# Designing a minibinder against a Sphingobacterium tetratricopeptide repeat protein

The target is a tetratricopeptide repeat protein from Sphingobacterium.

Target sequence: MANSDLRAIERYWQTLTLSSNLLYNADKFEEALLSYQCALASVELLNNHLTDCIYLEVPVIQVYIISCNNLANTYIALGDFEQADRMLKRVLYYLLHLVVHAQLDQNEIQSELKRATSAYQQFAEKTNMEKPKRALFFDLFKEQLFERE

Starting binder: MSNYTEEQEKEISSLLKNFAVNDYSQLINLLKEIADEEDLDEEEIEFLYEYLSKMKDKGYDESFISYVALIMFYLMGVPAFSVIKVVKKLKKQ

This is the structural model for those sequences.
Amino acid sequence: MANSDLRAIERYWQTLTLSSNLLYNADKFEEALLSYQCALASVELLNNHLTDCIYLEVPVIQVYIISCNNLANTYIALGDFEQADRMLKRVLYYLLHLVVHAQLDQNEIQSELKRATSAYQQFAEKTNMEKPKRALFFDLFKEQLFERE
Amino acid sequence: MSNYTEEQEKEISSLLKNFAVNDYSQLINLLKEIADEEDLDEEEIEFLYEYLSKMKDKGYDESFISYVALIMFYLMGVPAFSVIKVVKKLKKQ
């Protein structure tokens, strides 16, 4: 994929995310949800070219985390705590994949893991979520690990 | 606080540092004991082993490897007291 295409996808994500934020702030959560899902889909295109994005200084990791968190917040506003839980865990699985499959500074990835873990623990405490199930962990982790390779 | 309290995280972190993850046999023993306590099957154990092996091969320091192992146990639903119990058992060996 050409470098100009990756920058165009980043700009599309930025524009779409800002417009989705307006929907969210207007309490149009169902519309915001659909729009944030489109934003996350565009980030997946960037993730398929992670090495090129790092070279171009396109912050795909941060963009992915923001997109997942935006969806989680929208699910919380809709009262769908199960989907919010899934989105917050998706951040953790994404970072765990990067730990072994990307060339990243340890301090940076460790900082992101700490932030994501703290955010999930605060959510789980606040909503009294059921304890994670082992089978779901392995299914989701394998999905993130194998689909990124 | 249904899974890990701040006090439990501090205790686990301290125990893991003293467990010395640098010794690959001790990392394997930790994984084996958690696998027995939580009744993991062979495929699940092999997957976790391979992941932690990749971390070691990339040269991450032991405190970070221990922290990631804690995150994985947490995401698997392993109770904090089970992790503490296993680490204390292995320290006495």
């Amino acid at each position: 994929m050409a470098n100009s295409d990756l920058r165009a996808i980043e700009r599309y994500w930025q524009t779409l995310t800002l417009s989705s934020n307006l929907l969210y702030n207007a309490d149009k959560f169902e519309e915001a949800l659909l729009s944030y899902q489109c934003a996350l889909a565009s980030v997946e295109l960037l993730n398929n070219h992670l090495t090129d994005c790092i070279y171009l200084e396109v912050p795909v990791i941060q963009v992915y985390i923001i997109s997942c968190n935006n969806l989680a917040n929208t699910y919380i506003a809709l009262g769908d705590f199960e989907q919010a839980d899934r989105m917050l865990k998706r951040v953790l699985y994404y970072l765990l994949h990067l730990v072994v499959h990307a060339q990243l500074d340890q301090n940076e990835i460790q900082s992101e893991l700490k932030r994501a873990t703290s955010a999930y623990q605060q959510f789980a405490e606040k909503t009294n979520m059921e304890k994670p199930k082992r089978a779901l962990f392995f299914d989701l982790f394998k999905e993130q690990l194998f689909e990124r390779e | 606080m249904s899974n890990y309290t701040e006090e439990q995280e501090k205790e686990i972190s301290s125990l893991l540092k003293n467990f010395a993850v640098n010794d690959y046999s001790q990392l394997i023993n930790l994984l084996k004991e958690i696998a027995d306590e939580e009744d993991l099957d062979e495929e699940e154990i092999e997957f976790l082993y391979e992941y932690l092996s990749k971390m070691k091969d990339k040269g991450y320091d032991e405190s970070f490897i221990s922290y990631v192992a804690l995150i994985m146990f947490y995401l698997m639903g392993v109770p904090a007291f089970s992790v503490i119990k296993v680490v204390k058992k292995l320290k006495k060996q």

All structures here are computed, as is every verdict on whether a mutation strengthens, weakens or maintains binding; nothing is measured.

## Binder helices 3 and 4

The first mutant combines E44F, I71K and L75R, and is predicted to be severely damaging. It yields no reliable bound structure. Originally, binder Glu44 forms a salt bridge with target Arg134, Ile71 rests on target Leu113, and Leu75 nestles among target Leu92, Tyr93 and Phe137. Breaking an ion pair while putting charges against hydrophobic surface is a plausible cause, though the three effects cannot be separated.

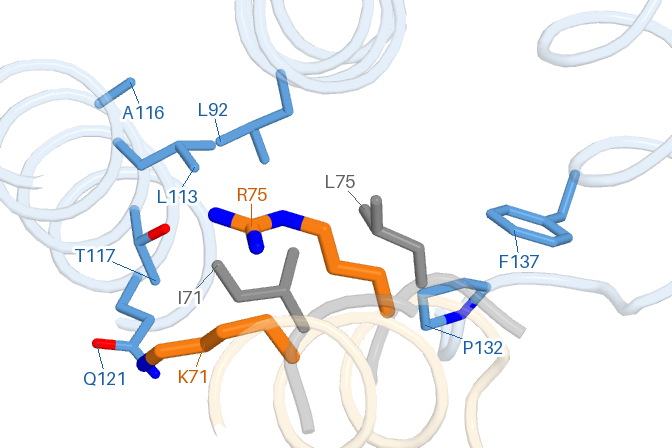
L75R and I71K, overlaid on the earlier pose near target Leu92, Leu113 and Phe137, with old side chains gray, new ones orange and target residues blue. Here and below, any dashes link polar atoms that lie close in one sampled model; some don't hold up in repeat predictions, and the text doesn't count them.

K58I is predicted to be tolerated. Isoleucine keeps the lysine's contact with target Val100 but loses its hydrogen bond to the target's Ala102 backbone. A backbone bond between binder Met76 and target Arg134 also disappears, so neither seems essential. The starting design remains the running best.

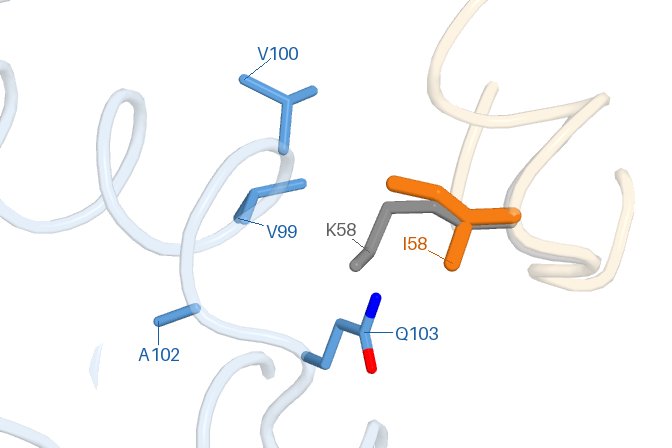
K58I beside target Val99, Val100 and Ala102.

For Y74W, the prediction is also neutral. The larger ring still lies against target Tyr120 and Gln121 and now reaches Thr117, but the extra contact earns it no place in the running best.

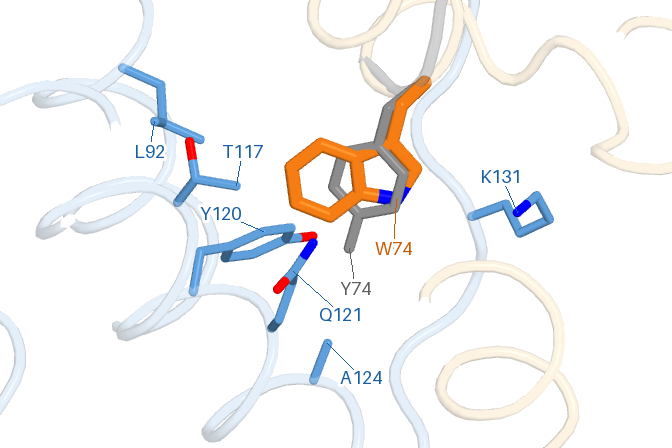
Y74W with target Thr117, Tyr120 and Gln121.

Together, Y51R, F64L and M76L are predicted to be damaging. Arginine loses the packing and backbone hydrogen bond that binder Tyr51 makes with target Leu96. Leucine at 64 keeps the phenylalanine's contacts with target Gln106 and Gln110 but not Val99, Ile109 or Leu113. Binder Leu76 still touches target Phe137 and Phe138, and the pose shifts. Thinner hydrophobic coverage may explain the result.

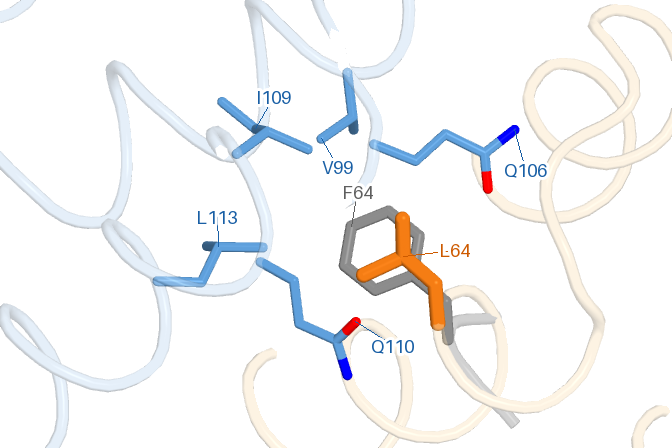
F64L facing target Val99, Gln106, Ile109, Gln110 and Leu113.

## Around target Val99 and Gln121

Y4H, E38D and Y60L also make a mutant predicted to be damaging. Binder position 4 has no stable contact either way, and Asp38 adds a salt bridge to target Arg134. The likeliest culprit is leucine at 60, which retains target Gln106 but gives up the tyrosine's packing and backbone hydrogen bond with target Val99.

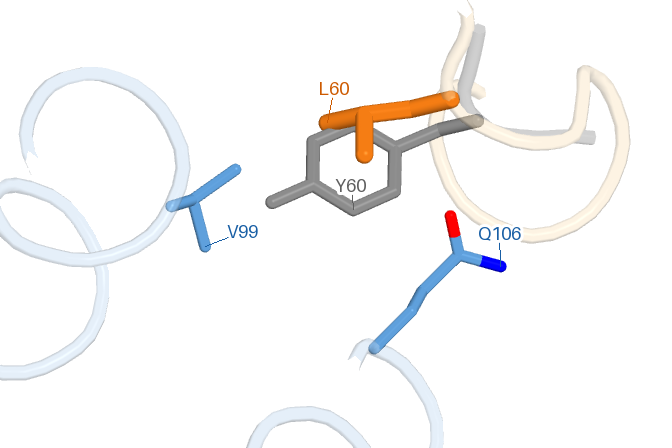
Y60L next to target Val99 and Gln106.

Combining E9Y, Y51W and K58R is predicted to be damaging. Binder Tyr9 replaces a hydrogen bond to target Gln121 with packing, and Arg58 adds a bond to the target's Val100 backbone. Tryptophan at 51 reaches target His97 and His101 but loses the bond to Leu96, while binder Phe47 slips off target Leu145. The extra bulk may fit poorly, though this mutant cannot establish that.

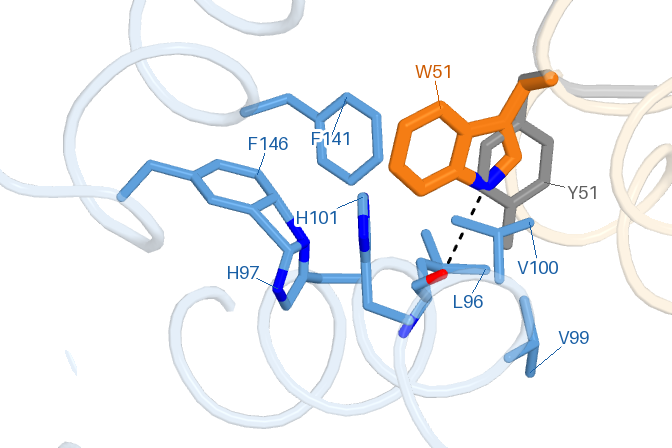
Y51W among target Leu96, His97, Val100, His101 and Phe141.

Y60W is predicted to be tolerated, and is not carried forward. Unlike leucine, tryptophan preserves the hydrogen bond to the target's Val99 backbone, along with packing on Val99 and Gln106, and it adds target Ile109. A ring with a hydrogen bond donor appears to suit this loop position.

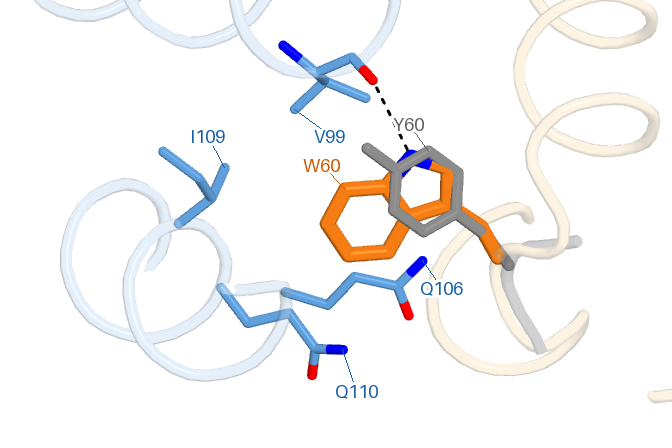
Y60W against target Val99, Gln106 and Ile109.

The mutant carrying M1S, K17E and Y74K is predicted to be advantageous and becomes the running best. The contacts do not explain why. Binder position 1 only grazes the target before and after, and position 17 has no stable partner. Lysine at 74 abandons the tyrosine's packing on target Tyr120 and Gln121, merely brushing Gln121 and Pro132.

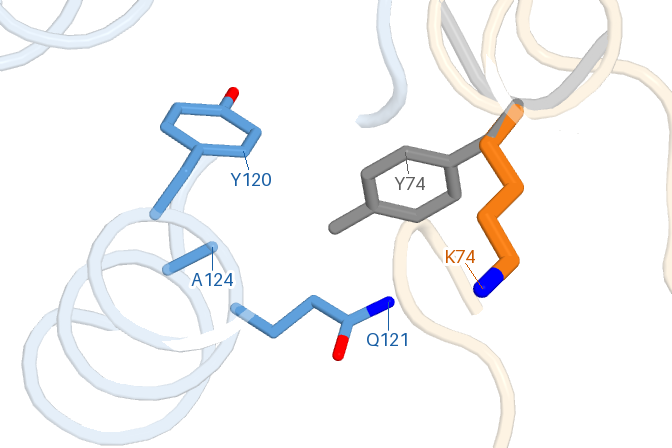
Y74K near target Tyr120 and Gln121.

## The binder's loops

Against this new running best, L40M is predicted to be tolerated. Both hydrophobic side chains lie along target Arg134, so the swap changes little locally, although binder Met72 loses touch with target Phe141. The leucine stays.

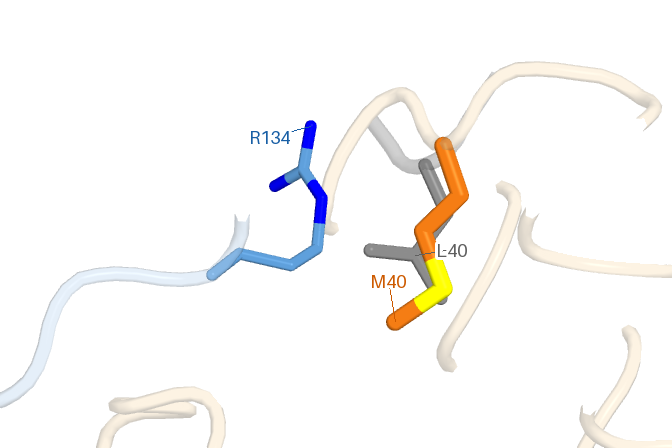
L40M alongside target Arg134.

D61F likewise leaves predicted binding about level and is not kept. Phenylalanine trades the aspartate's side-chain hydrogen bond to target Gln106 for packing on the same residue. The bond from the binder's backbone survives, which may be why such different side chains serve equally.

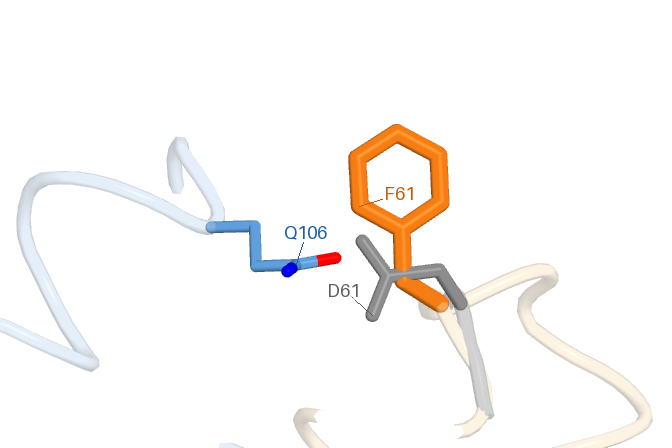
D61F beside target Gln106.

## The face lined by target Leu96, Phe137 and Phe138

On its own, Y51I is predicted to be highly damaging. Isoleucine still meets target Val100 and Phe141, but it lacks the tyrosine's reach and hydroxyl, and loses both packing and hydrogen bonding with target Leu96. Arginine and tryptophan also lose that bond, suggesting that this position needs a precisely placed donor as well as hydrophobic surface.

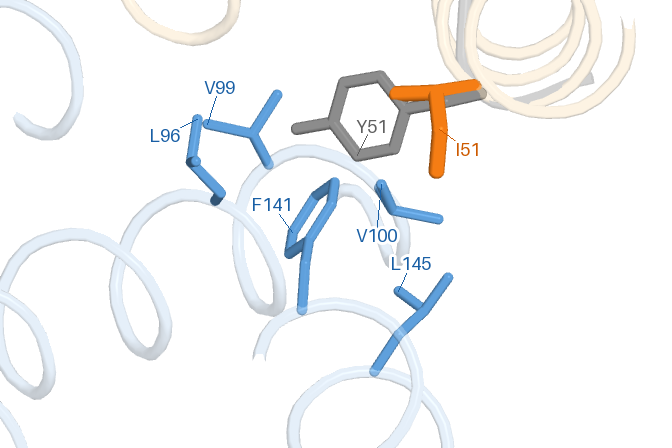
Y51I with target Leu96, Val100 and Phe141.

The prediction for L75K is damaging. Lysine keeps the leucine's contacts with target Leu92 and Phe137 but drops Tyr93, and binder Met72 comes away from target Phe137. A charge is probably costly in this greasy pocket, consistent with the earlier mutant containing L75R.

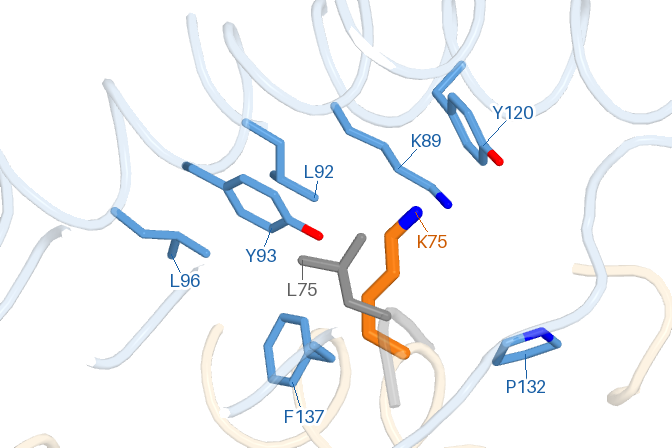
L75K near target Leu92, Tyr93 and Phe137.

M72D is predicted to do severe damage. Methionine packs against target Phe137 and Phe141, whereas the short aspartate only skims target Leu96 and Phe137. Binder positions 61 and 76 lose backbone hydrogen bonds too. The mutation likely leaves a gap and strands a carboxylate among nonpolar groups.

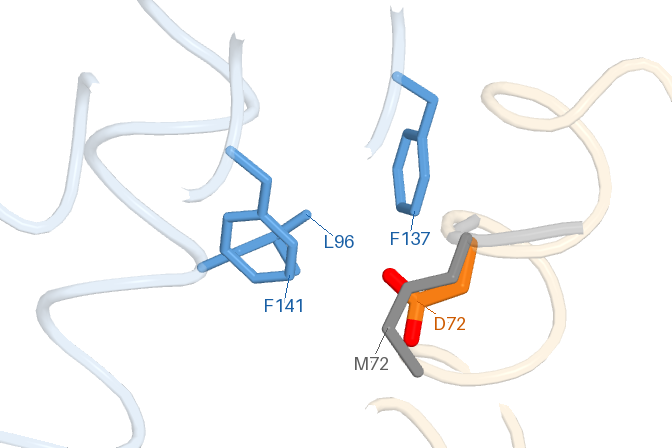
M72D facing target Leu96, Phe137 and Phe141.

E43W, E44Y and F64A together are predicted to be very damaging. The binder's glutamates form salt bridges with target Lys142 and Arg134, respectively, and its Phe64 covers the patch around target Val99 and Leu113. None of the replacements holds a stable contact, and the binder shifts. Losing anchors at both ends of the interface probably accounts for this.

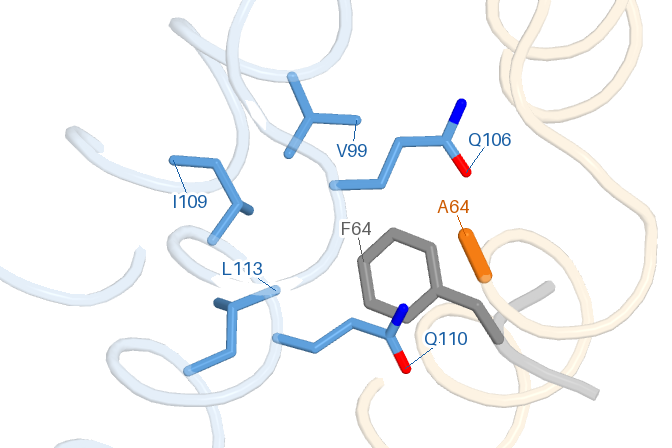
F64A opposite target Val99, Ile109 and Leu113.

E44Q alone is predicted to be tolerated, leaving the running best unchanged. Glutamine stays against target Phe138 but loses the salt bridge to Arg134. Binder Glu38 takes up an ion pair with that arginine, which may compensate.

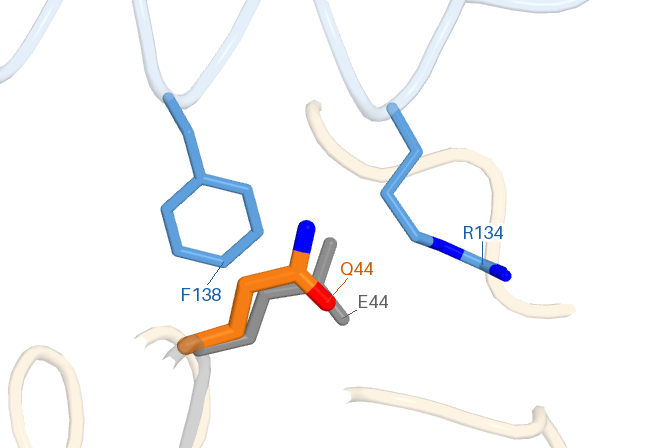
E44Q with target Arg134 and Phe138.

With L48H, the predicted effect is damaging. Leucine rests on target Phe138, but the more polar histidine only brushes target Phe141. Binder Glu38 and Glu44 also lose bonds to target Arg134, so the leucine may help seat this corner.

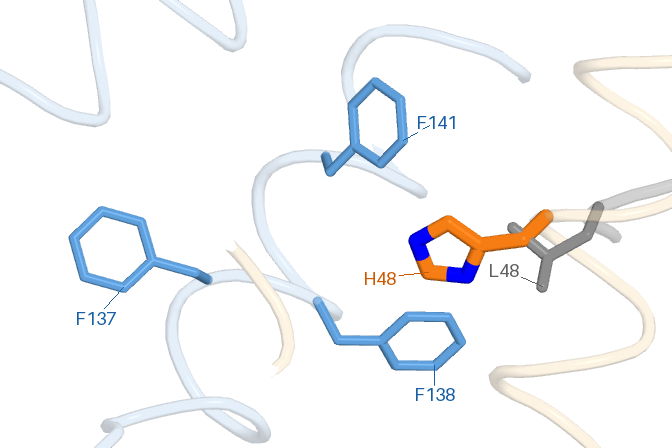
L48H near target Phe138 and Phe141.

## Binder helices 1 and 4 and the end of helix 3

M76F is predicted to be advantageous and takes over as the running best. Methionine touches target Arg134, Phe137 and Phe138. Phenylalanine instead settles among target Lys89, Leu92, Tyr93 and Phe137, roughly where binder Leu75 sat. The pose shifts, sacrificing some backbone hydrogen bonds but bringing binder Leu16 onto target Gln121 and binder Phe19 onto target Lys114. Binder Glu17, introduced earlier, now hydrogen bonds to target Ser118. The ring probably suits this partly aromatic pocket, and the broader interface may contribute.

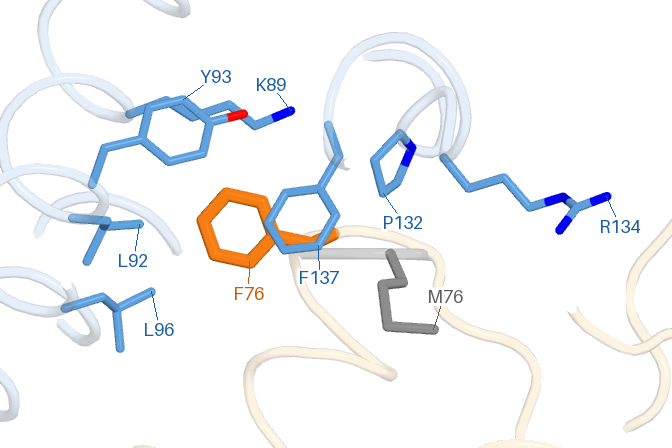
M76F among target Lys89, Leu92, Tyr93 and Phe137.

Adding E17N, M55L and K74R is predicted to be strongly damaging. Asparagine loses the glutamate's bond to target Ser118, leucine keeps the methionine's contact with target Val99, and arginine gains a bond to target Gln121 where lysine only grazed Pro132. The pose moves, and binder Leu16 and Phe19 detach. Losing the contacts around helix 1 is a plausible cause, but no single mutation can be blamed.

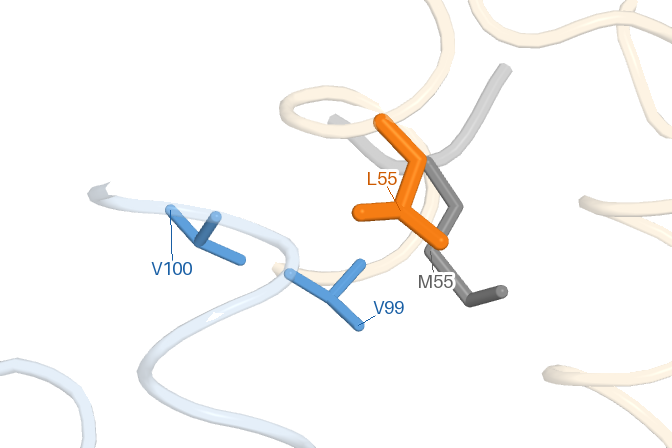
M55L beside target Val99 and Val100.

## The interface as a whole

The best design overall carries M1S, K17E, Y74K and M76F. It is predicted to bind far better than the starting design, with a confidently modelled interface.

Final binder: SSNYTEEQEKEISSLLENFAVNDYSQLINLLKEIADEEDLDEEEIEFLYEYLSKMKDKGYDESFISYVALIMFKLFGVPAFSVIKVVKKLKKQ

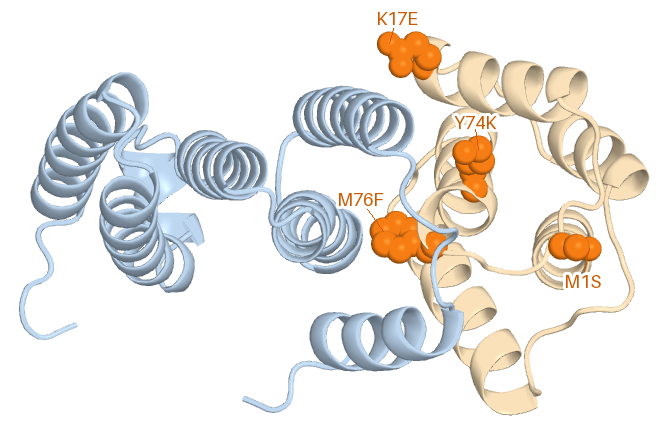
The final complex, with the target pale blue, the binder pale orange and the mutated side chains as orange spheres.

The predictions favor a hydrophobic core on binder helices 3 and 4. Tyr51 is the clearest preference, packing on target Leu96 and bonding to its backbone. Met72 covers target Leu96, Phe137 and Phe141, while Phe76 fills the pocket at target Leu92 and Tyr93. Binder Phe47 and Phe64 make broad contacts at either side, although neither is tested alone.

Around that core, the models favor tyrosine or tryptophan at binder position 60 for the target's Val99 backbone, and acidic groups near target Arg134 and Lys142. Binder Leu16, Glu17 and Phe19 appear worth preserving along the target helix from Lys114 to Gln121. Binder positions 40, 58 and 61 accept the single substitutions tried.

The things to avoid, on these predictions, are replacing binder Tyr51, placing polar or charged side chains at binder positions 48, 72 or 75, and assuming that a bigger side chain with more contacts will bind better.